# Designing a minibinder against a bS18 acetyltransferase

This site poses a problem of mixed chemistry: a binder must cover exposed hydrophobic side chains on a set of strands while accommodating the acidic and basic groups around them. The target is the [ribosomal protein bS18]-alanine N-acetyltransferase from Alphaproteobacteria, and the binder is a helical protein of 93 residues. Every structure and outcome here is computed, not measured.

Target sequence: MPHNLNDPSPDWLARLHARAFRGQRPWSADEFRNLLDSPHVFLSAHPHGFALGRVIADEAELLTLAVDPELRRQGTGRACLTGFCDTARARAATTAFLEVAADNAAAIALYKTAGFALTAIRRAYYKRQNAPDVDALVMTLSLAQPAQTLRPR

Starting binder: MDKETARKFLEKGKYNLEEIIIYAGGPNEETEELAEQLEKAESEIEGLSEEEILRQIFEILKLELRAAKDMSLEFQEEIIGAVMEVKAILQAM

Backbone model:
């Protein structure tokens, strides 16, 4: 992990993204720079992963979440997602949402464990070379109130 | 929000919906919901209070932005501006 955890460079983000999404078009450093220039966009960075989010009005979108594939299953993805949700709440979002490929079982499991639920499907959203298109699942989480204040025994 | 302003938002929303459908190569669940909400708002506008119209326009604009996910940044930024404008009016109420 670079010593600039509080302000990771676009190059670092692009390299980690490329490692995490091997076999897909990696997002470039310029794409990350352009996104981060927006006042609506924020980053939750951790030693071996990050989440990039955007809050517009009361809705937060998880734009991407990347975890070093050598360090998956050590809670880094959950930590990135928690940081995204915490920042979204601080920016007054009441709903978080994301799109994920229907064949990405690991990501879907992570999001379900964090409380995201399927709310829509975008048919044939992801184009695959020499294979059928893949649906995008739209998953949503309420950020309005922490559950602990109203938890029954 | 007066009714003339609301009609302008609805007219722009219908234009944007058509652009989104063309870009996507056809309708999907989000464009179908957007179309339904635009039609509903248009049919109900004469019977709604200005506050009811404003809240309905706010929900439509948020849906419009979601449906525009794959459109250019410039296309999306115009919608974002409208969302933030309506949010500011709602917060002042």
């Amino acid at each position: 992990m670079p010593h600039n955890l509080n302000d990771p460079s676009p190059d670092w983000l692009a390299r980690l993204h490329a490692r995490a999404f091997r076999g897909q078009r990696p997002w470039s450093a310029d794409e990350f720079r352009n996104l981060l220039d927006s006042p609506h966009v924020f980053l939750s960075a951790h030693p071996h992963g990050f989440a990039l989010g955007r809050v517009i009005a009361d809705e937060a979108e998880l734009l991407t979440l990347a975890v070093d594939p050598e360090l998956r299953r050590q809670g880094t993805g959950r930590a990135c997602l928690t940081g995204f949700c915490d920042t979204a709440r601080a920016r007054a979002a009441t709903t978080a949402f994301l799109e994920v490929a229907a064949d990405n079982a690991a990501a879907i499991a992570l999001y379900k464990t964090a409380g995201f639920a399927l709310t829509a499907i975008r048919r044939a959203y992801y184009k695959r070379q020499n294979a059928p298109d893949v649906d995008a699942l739209v998953m949503t989480l309420s950020l309005a109130q922490p559950a602990q204040t109203l938890r029954p025994r | 929000m007066d009714k003339e302003t609301a009609r302008k938002f609805l007219e722009k929303g219908k234009y944007n919906l058509e652009e989104i459908i063309i870009y996507a190569g056809g309708p999907n669940e989000e464009t179908e919901e957007l179309a339904e909400q635009l039609e509903k708002a248009e049919s109900e506008i004469e019977g709604l209070s200005e506050e009811e119209i404003l809240r309905q326009i706010f929900e439509i604009l948020k849906l419009e932005l979601r449906a525009a996910k794959d459109m250019s940044l410039e296309f999306q930024e115009e919608i974002i501006g409208a969302v933030m404008e309506v949010k500011a009016i709602l917060q002042a109420m």

Each variant is built on the best design so far, the reference, and compared with it. All swaps are in the binder.

## 1. Phe58Ile and Arg66Tyr

Our calculations indicate that these helix 3 swaps strongly disfavor complex formation. In the reference, Phe58 rests on target Ala57, while Arg66 pairs with target Glu59, lies against Phe97 and hydrogen-bonds to Arg122 through a backbone group. The variant has no reliable pose, and neither swap can be singled out.

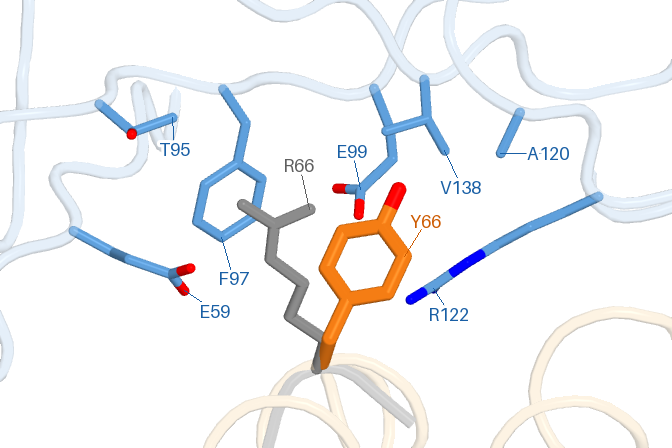
Arg66Tyr, overlaid on the earlier pose near target Glu59, Phe97 and Arg122, with the old side chain gray, the new one orange and target residues blue. Dashes in these pictures mark polar contacts in a single prediction; the text goes by what most predictions agree on, which may be fewer bonds.

## 2. Glu29Ile and Ile80Glu

Versus the reference, this pair is predicted to bind far worse. Glu29 in helix 2 hydrogen-bonds to the backbone of target Ile121, and Ile80 in helix 4 covers target Ile56. No dependable pose emerges. Losing a polar partner and putting a carboxylate against hydrocarbon could both be costly.

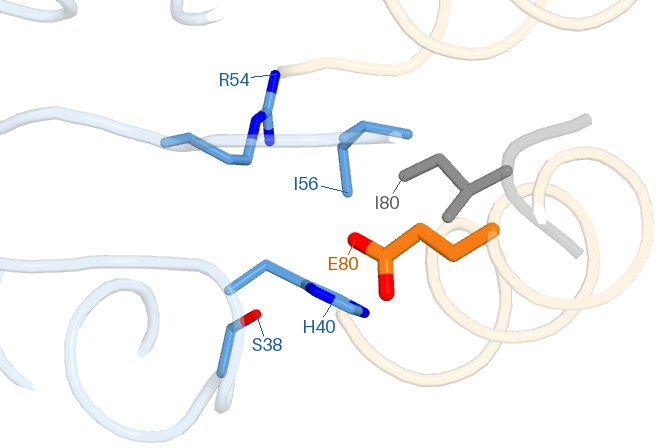
Ile80Glu near target His40, Arg54 and Ile56.

## 3. Tyr23Glu

Put simply, this helix 1 swap should leave the binder sticking about as tightly as before. Neither side chain makes a lasting target contact, which probably explains the indifference. The reference keeps Tyr23.

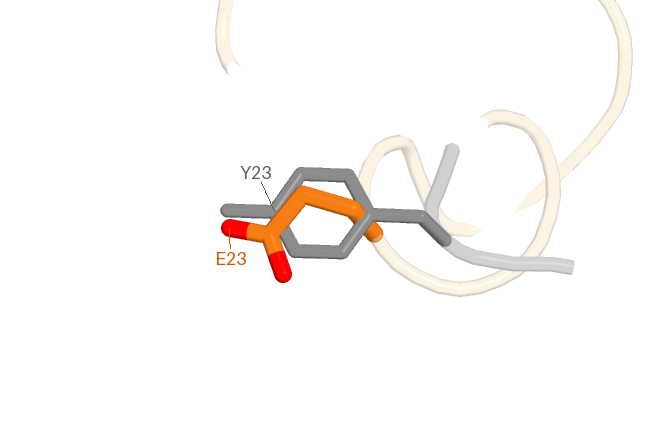
Tyr23Glu, with no target residue close enough to draw.

## 4. Lys87Tyr and Gln91Asn

The calculations indicate that these helix 4 swaps greatly favor complex formation. Position 87 touches target Ala57 before and after, while position 91 has no steady partner. A broad ring may cover the small alanine better than a flexible lysine does, though the pairing leaves credit uncertain. Both swaps enter the reference.

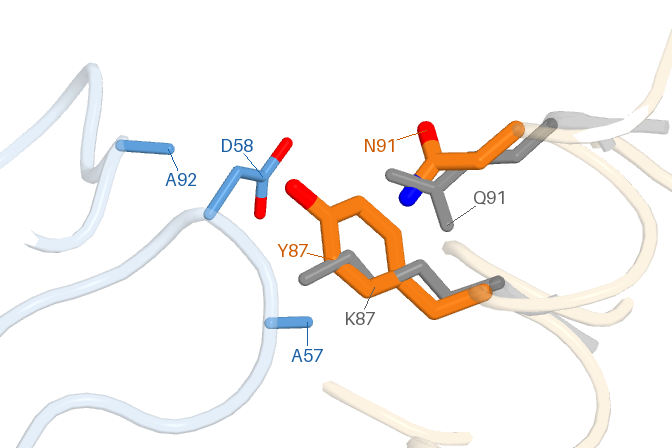
Lys87Tyr and Gln91Asn near target Ala57, Asp58 and Ala92.

## 5. Val83Tyr and Tyr87Ile

Against the new reference, these helix 4 swaps give much weaker predicted binding. Val83 sits on target Ile56 and Tyr87 on target Ala57, but the variant cannot be placed with confidence. Crowding at 83, lost coverage at 87, or both may be responsible.

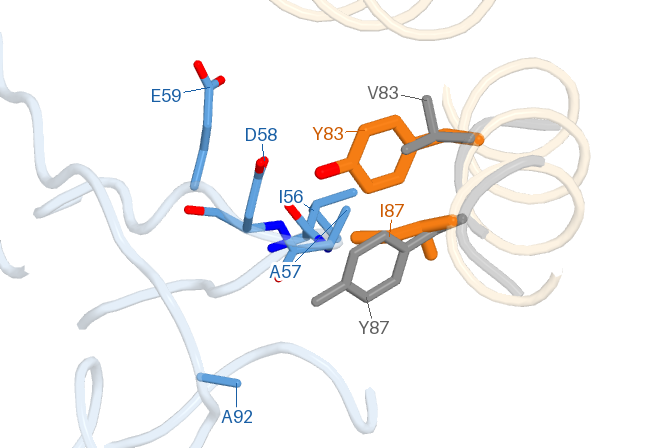
Val83Tyr and Tyr87Ile, overlaid on the earlier pose near target Ile56, Ala57 and Asp58.

## 6. Asn16Phe

In the model, this helix 1 swap makes the binder stick more tightly. Neither residue holds a target contact, so local contacts offer no explanation. Elsewhere, Tyr87 now also reaches target Asp58, and binder Glu30 no longer sits near the like charge of target Glu99, suggesting an indirect shift in fit. Phe16 is carried forward.

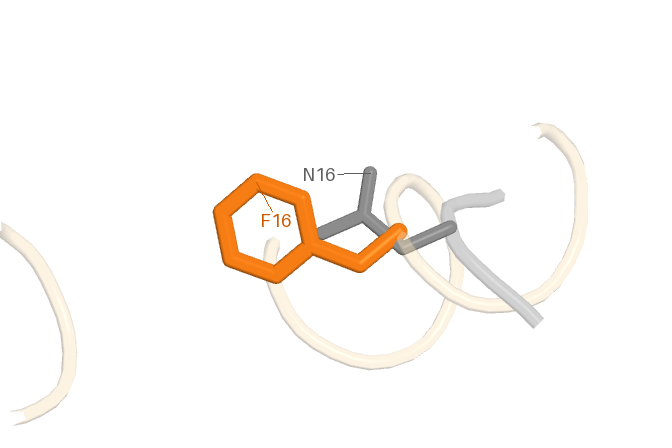
Asn16Phe, with no target residue within drawing range.

## 7. Phe58Lys and Glu77Lys

These swaps are calculated to disfavor the complex heavily. Phe58 lies across target Ala57 and Asp58, whereas lysine only grazes Asp58. Position 77, in helix 4, has no steady contact either way. The nearby acid apparently does not compensate for the lost ring, although the charge reversal at 77 may also matter.

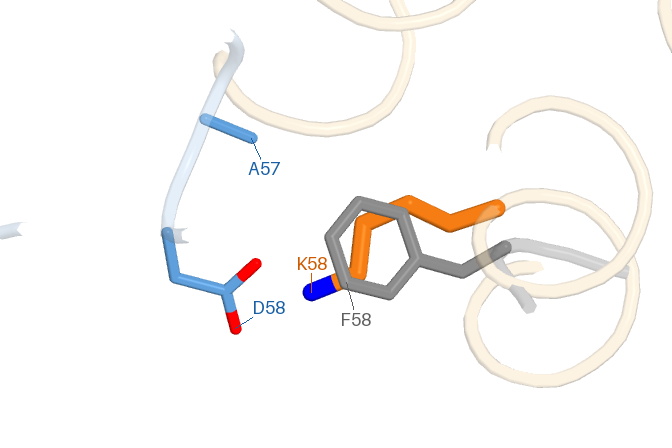
Phe58Lys beside target Ala57 and Asp58.

## 8. Gln76Phe and Ile80Val

Compared with the reference, this helix 4 pair is predicted to bind better. Gln76 hydrogen-bonds to target Arg54, while Phe76 stacks against both Arg54 and Ile56. The smaller Val80 keeps target Ile56 but gives up His40, and binder Val83 eases off Ile56. An aromatic face suits both arginine and isoleucine, and valine may leave it room. Both swaps are kept.

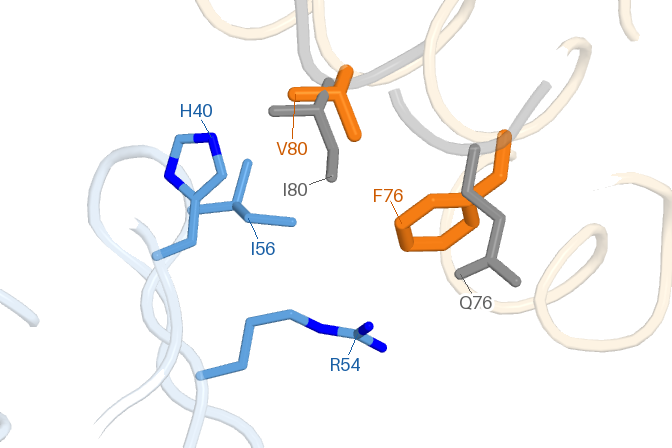
Gln76Phe and Ile80Val near target His40, Arg54 and Ile56.

## 9. Glu30Thr and Arg66Leu

Together, these swaps should make the binder stick far less tightly. In helix 2, threonine abandons the salt bridge from Glu30 to target Arg122. Leu66 touches target Phe97 and Arg122 but cannot pair with Glu59. Binder Glu29 also loses the bridge it now makes to target Arg123. The new packing seems poor compensation for these charge pairs.

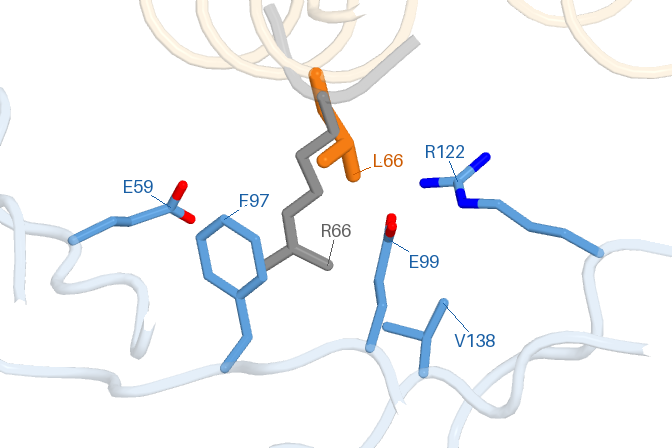
Arg66Leu among target Glu59, Phe97 and Arg122.

## 10. Arg66Tyr

Our calculations indicate that this swap, on its own, disfavors complex formation. Tyrosine lies against target Phe97, Glu99 and Arg122 and hydrogen-bonds to Glu99, while binder Val80 gains target His40. Yet the salt bridges from Arg66 to target Glu59 and from Glu29 to target Arg123 disappear. Charge pairing appears to matter more here than added surface.

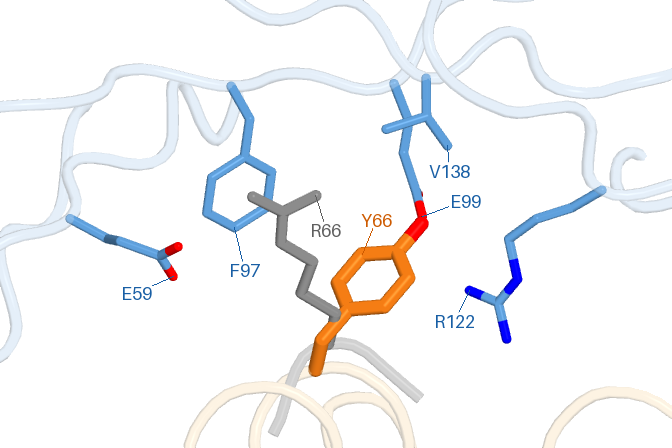
Arg66Tyr among target Glu59, Phe97, Glu99 and Arg122.

## 11. Lys69Met and Val83Trp

Versus the reference, predicted binding is far worse, with no trustworthy pose. Lys69, in the loop after helix 3, bridges target Glu61 and Glu99, which neutral methionine cannot do. Val83 only brushes target Ile56 and Ala57, but tryptophan may still be too large there.

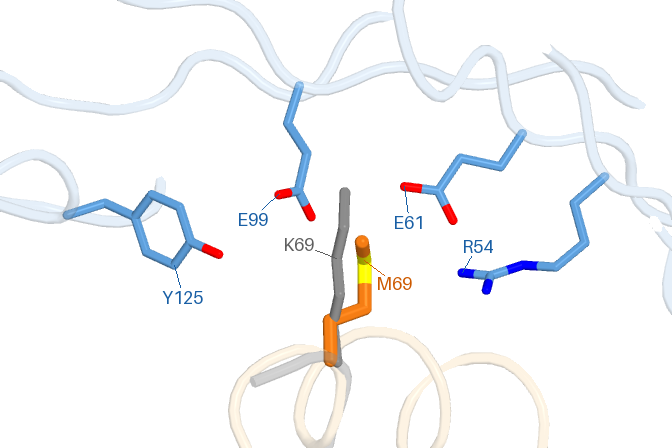
Lys69Met, overlaid on the earlier pose near target Arg54, Glu61, Glu99 and Tyr125.

## 12. Tyr87Ile

Put simply, this single swap is expected to loosen binding greatly. Tyr87 covers target Ala57 and Asp58, and without it the model finds no convincing pose. Hydrophobicity alone seems insufficient, perhaps because isoleucine lacks the reach of either tyrosine or the original lysine. This swap could account for variant 5 by itself.

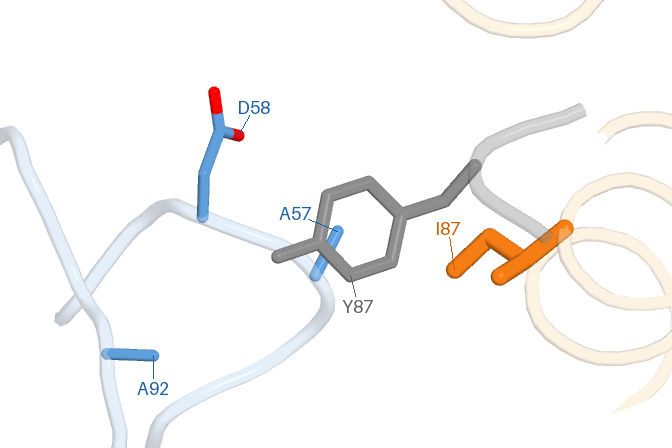
Tyr87Ile near target Ala57, Asp58 and Ala92.

## 13. Glu30His and Lys62Met

The calculations have this pair strongly disfavoring the complex. His30 still touches target Arg122, but without the salt bridge. In helix 3, Met62 keeps contact with target Glu59 and adds Ala57, but forfeits the lysine's bridge to Asp58. Binder Met84 also leaves target Ile56. Again, packing seems an inadequate substitute for complementary charge.

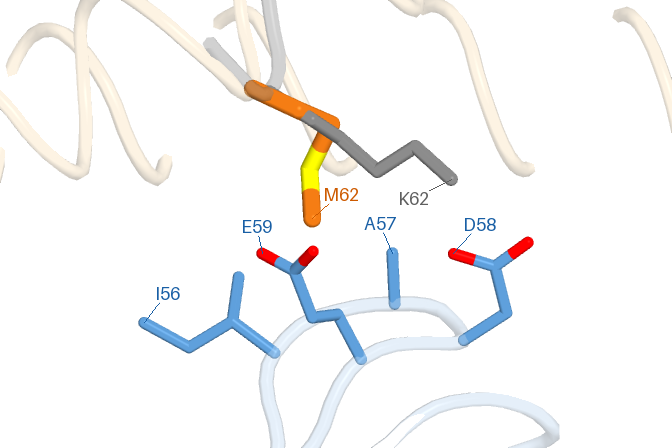
Lys62Met near target Ala57, Asp58 and Glu59.

## 14. Phe58Gln and Phe76Met

Relative to the reference, this variant is modelled as binding much worse. Gln58 lets go of target Ala57 and Asp58, while Met76 loses Ile56 and scarcely reaches Arg54. Binder Val83 regains target Ile56, but the loop residue Asp70 loses its hydrogen bond to target Tyr125. Flexible chains probably cover these surfaces less well than rings.

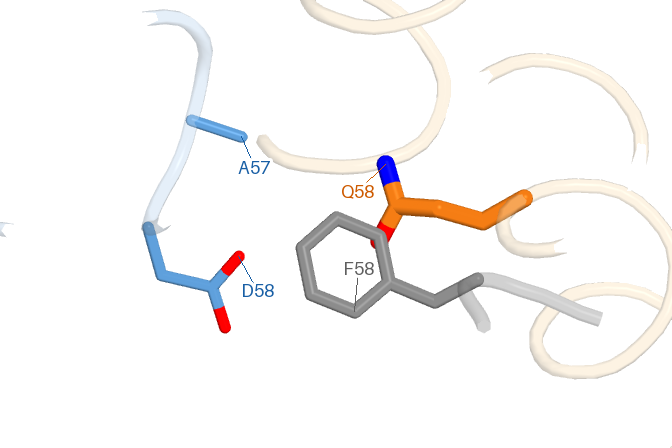
Phe58Gln beside target Ala57 and Asp58.

## 15. Glu29Phe and Arg66Glu

With these swaps, the binder should stick far less tightly. They remove the salt bridges to target Arg123 and Glu59, respectively, and no credible pose remains. Glu66 would also bring an acid toward target Glu59 and Glu99, a likely source of repulsion.

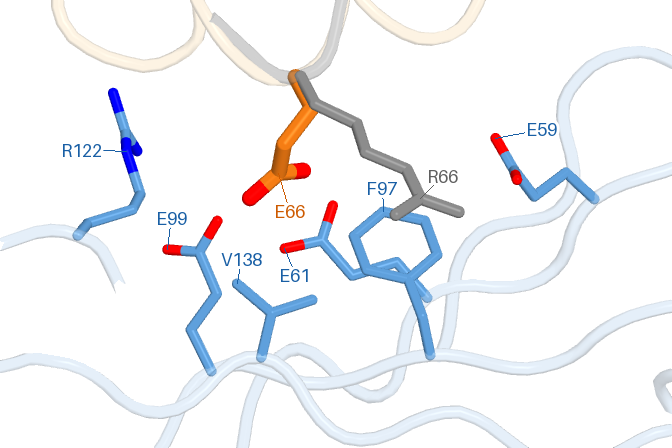
Arg66Glu, overlaid on the earlier pose near target Glu59, Phe97 and Glu99.

## The resulting design

Variant 8 is the best overall, carrying Asn16Phe, Gln76Phe, Ile80Val, Lys87Tyr and Gln91Asn. Its interface is confidently modelled, and its predicted binding is far better than the starting design's.

Final binder: MDKETARKFLEKGKYFLEEIIIYAGGPNEETEELAEQLEKAESEIEGLSEEEILRQIFEILKLELRAAKDMSLEFFEEIVGAVMEVYAILNAM

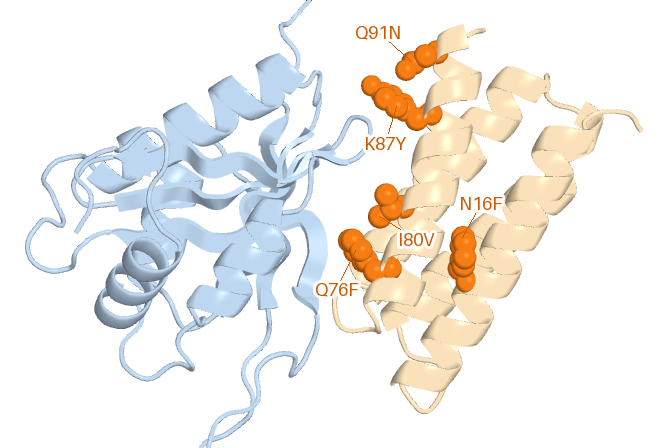
The final complex, with the target pale blue, the binder pale orange and side chains that differ from the start as orange spheres.

## What this target wants

The predictions favor a nonpolar cover over target Ile56 and Ala57. Binder Leu65, Val80 and Met84 supply aliphatic packing, Phe76 spans target Arg54 and Ile56, and Phe58 and Tyr87 lie on target Ala57 and Asp58. Phe16 helps from outside the interface.

Alongside that patch, they favor matched charges. Binder Lys62 meets target Asp58, Arg66 meets target Glu59, and Lys69 meets target Glu61 and Glu99. Binder Glu29 and Glu30 answer target Arg123 and Arg122, while Asp70 hydrogen-bonds to target Tyr125.

The models argue against trading these salt bridges for packing, removing the rings at 58, 76 or 87, and placing an acid at 80 or a bulky aromatic at 83. Among these positions, only Arg66 and Tyr87 are tested by single swaps, so the other preferences are more tentative.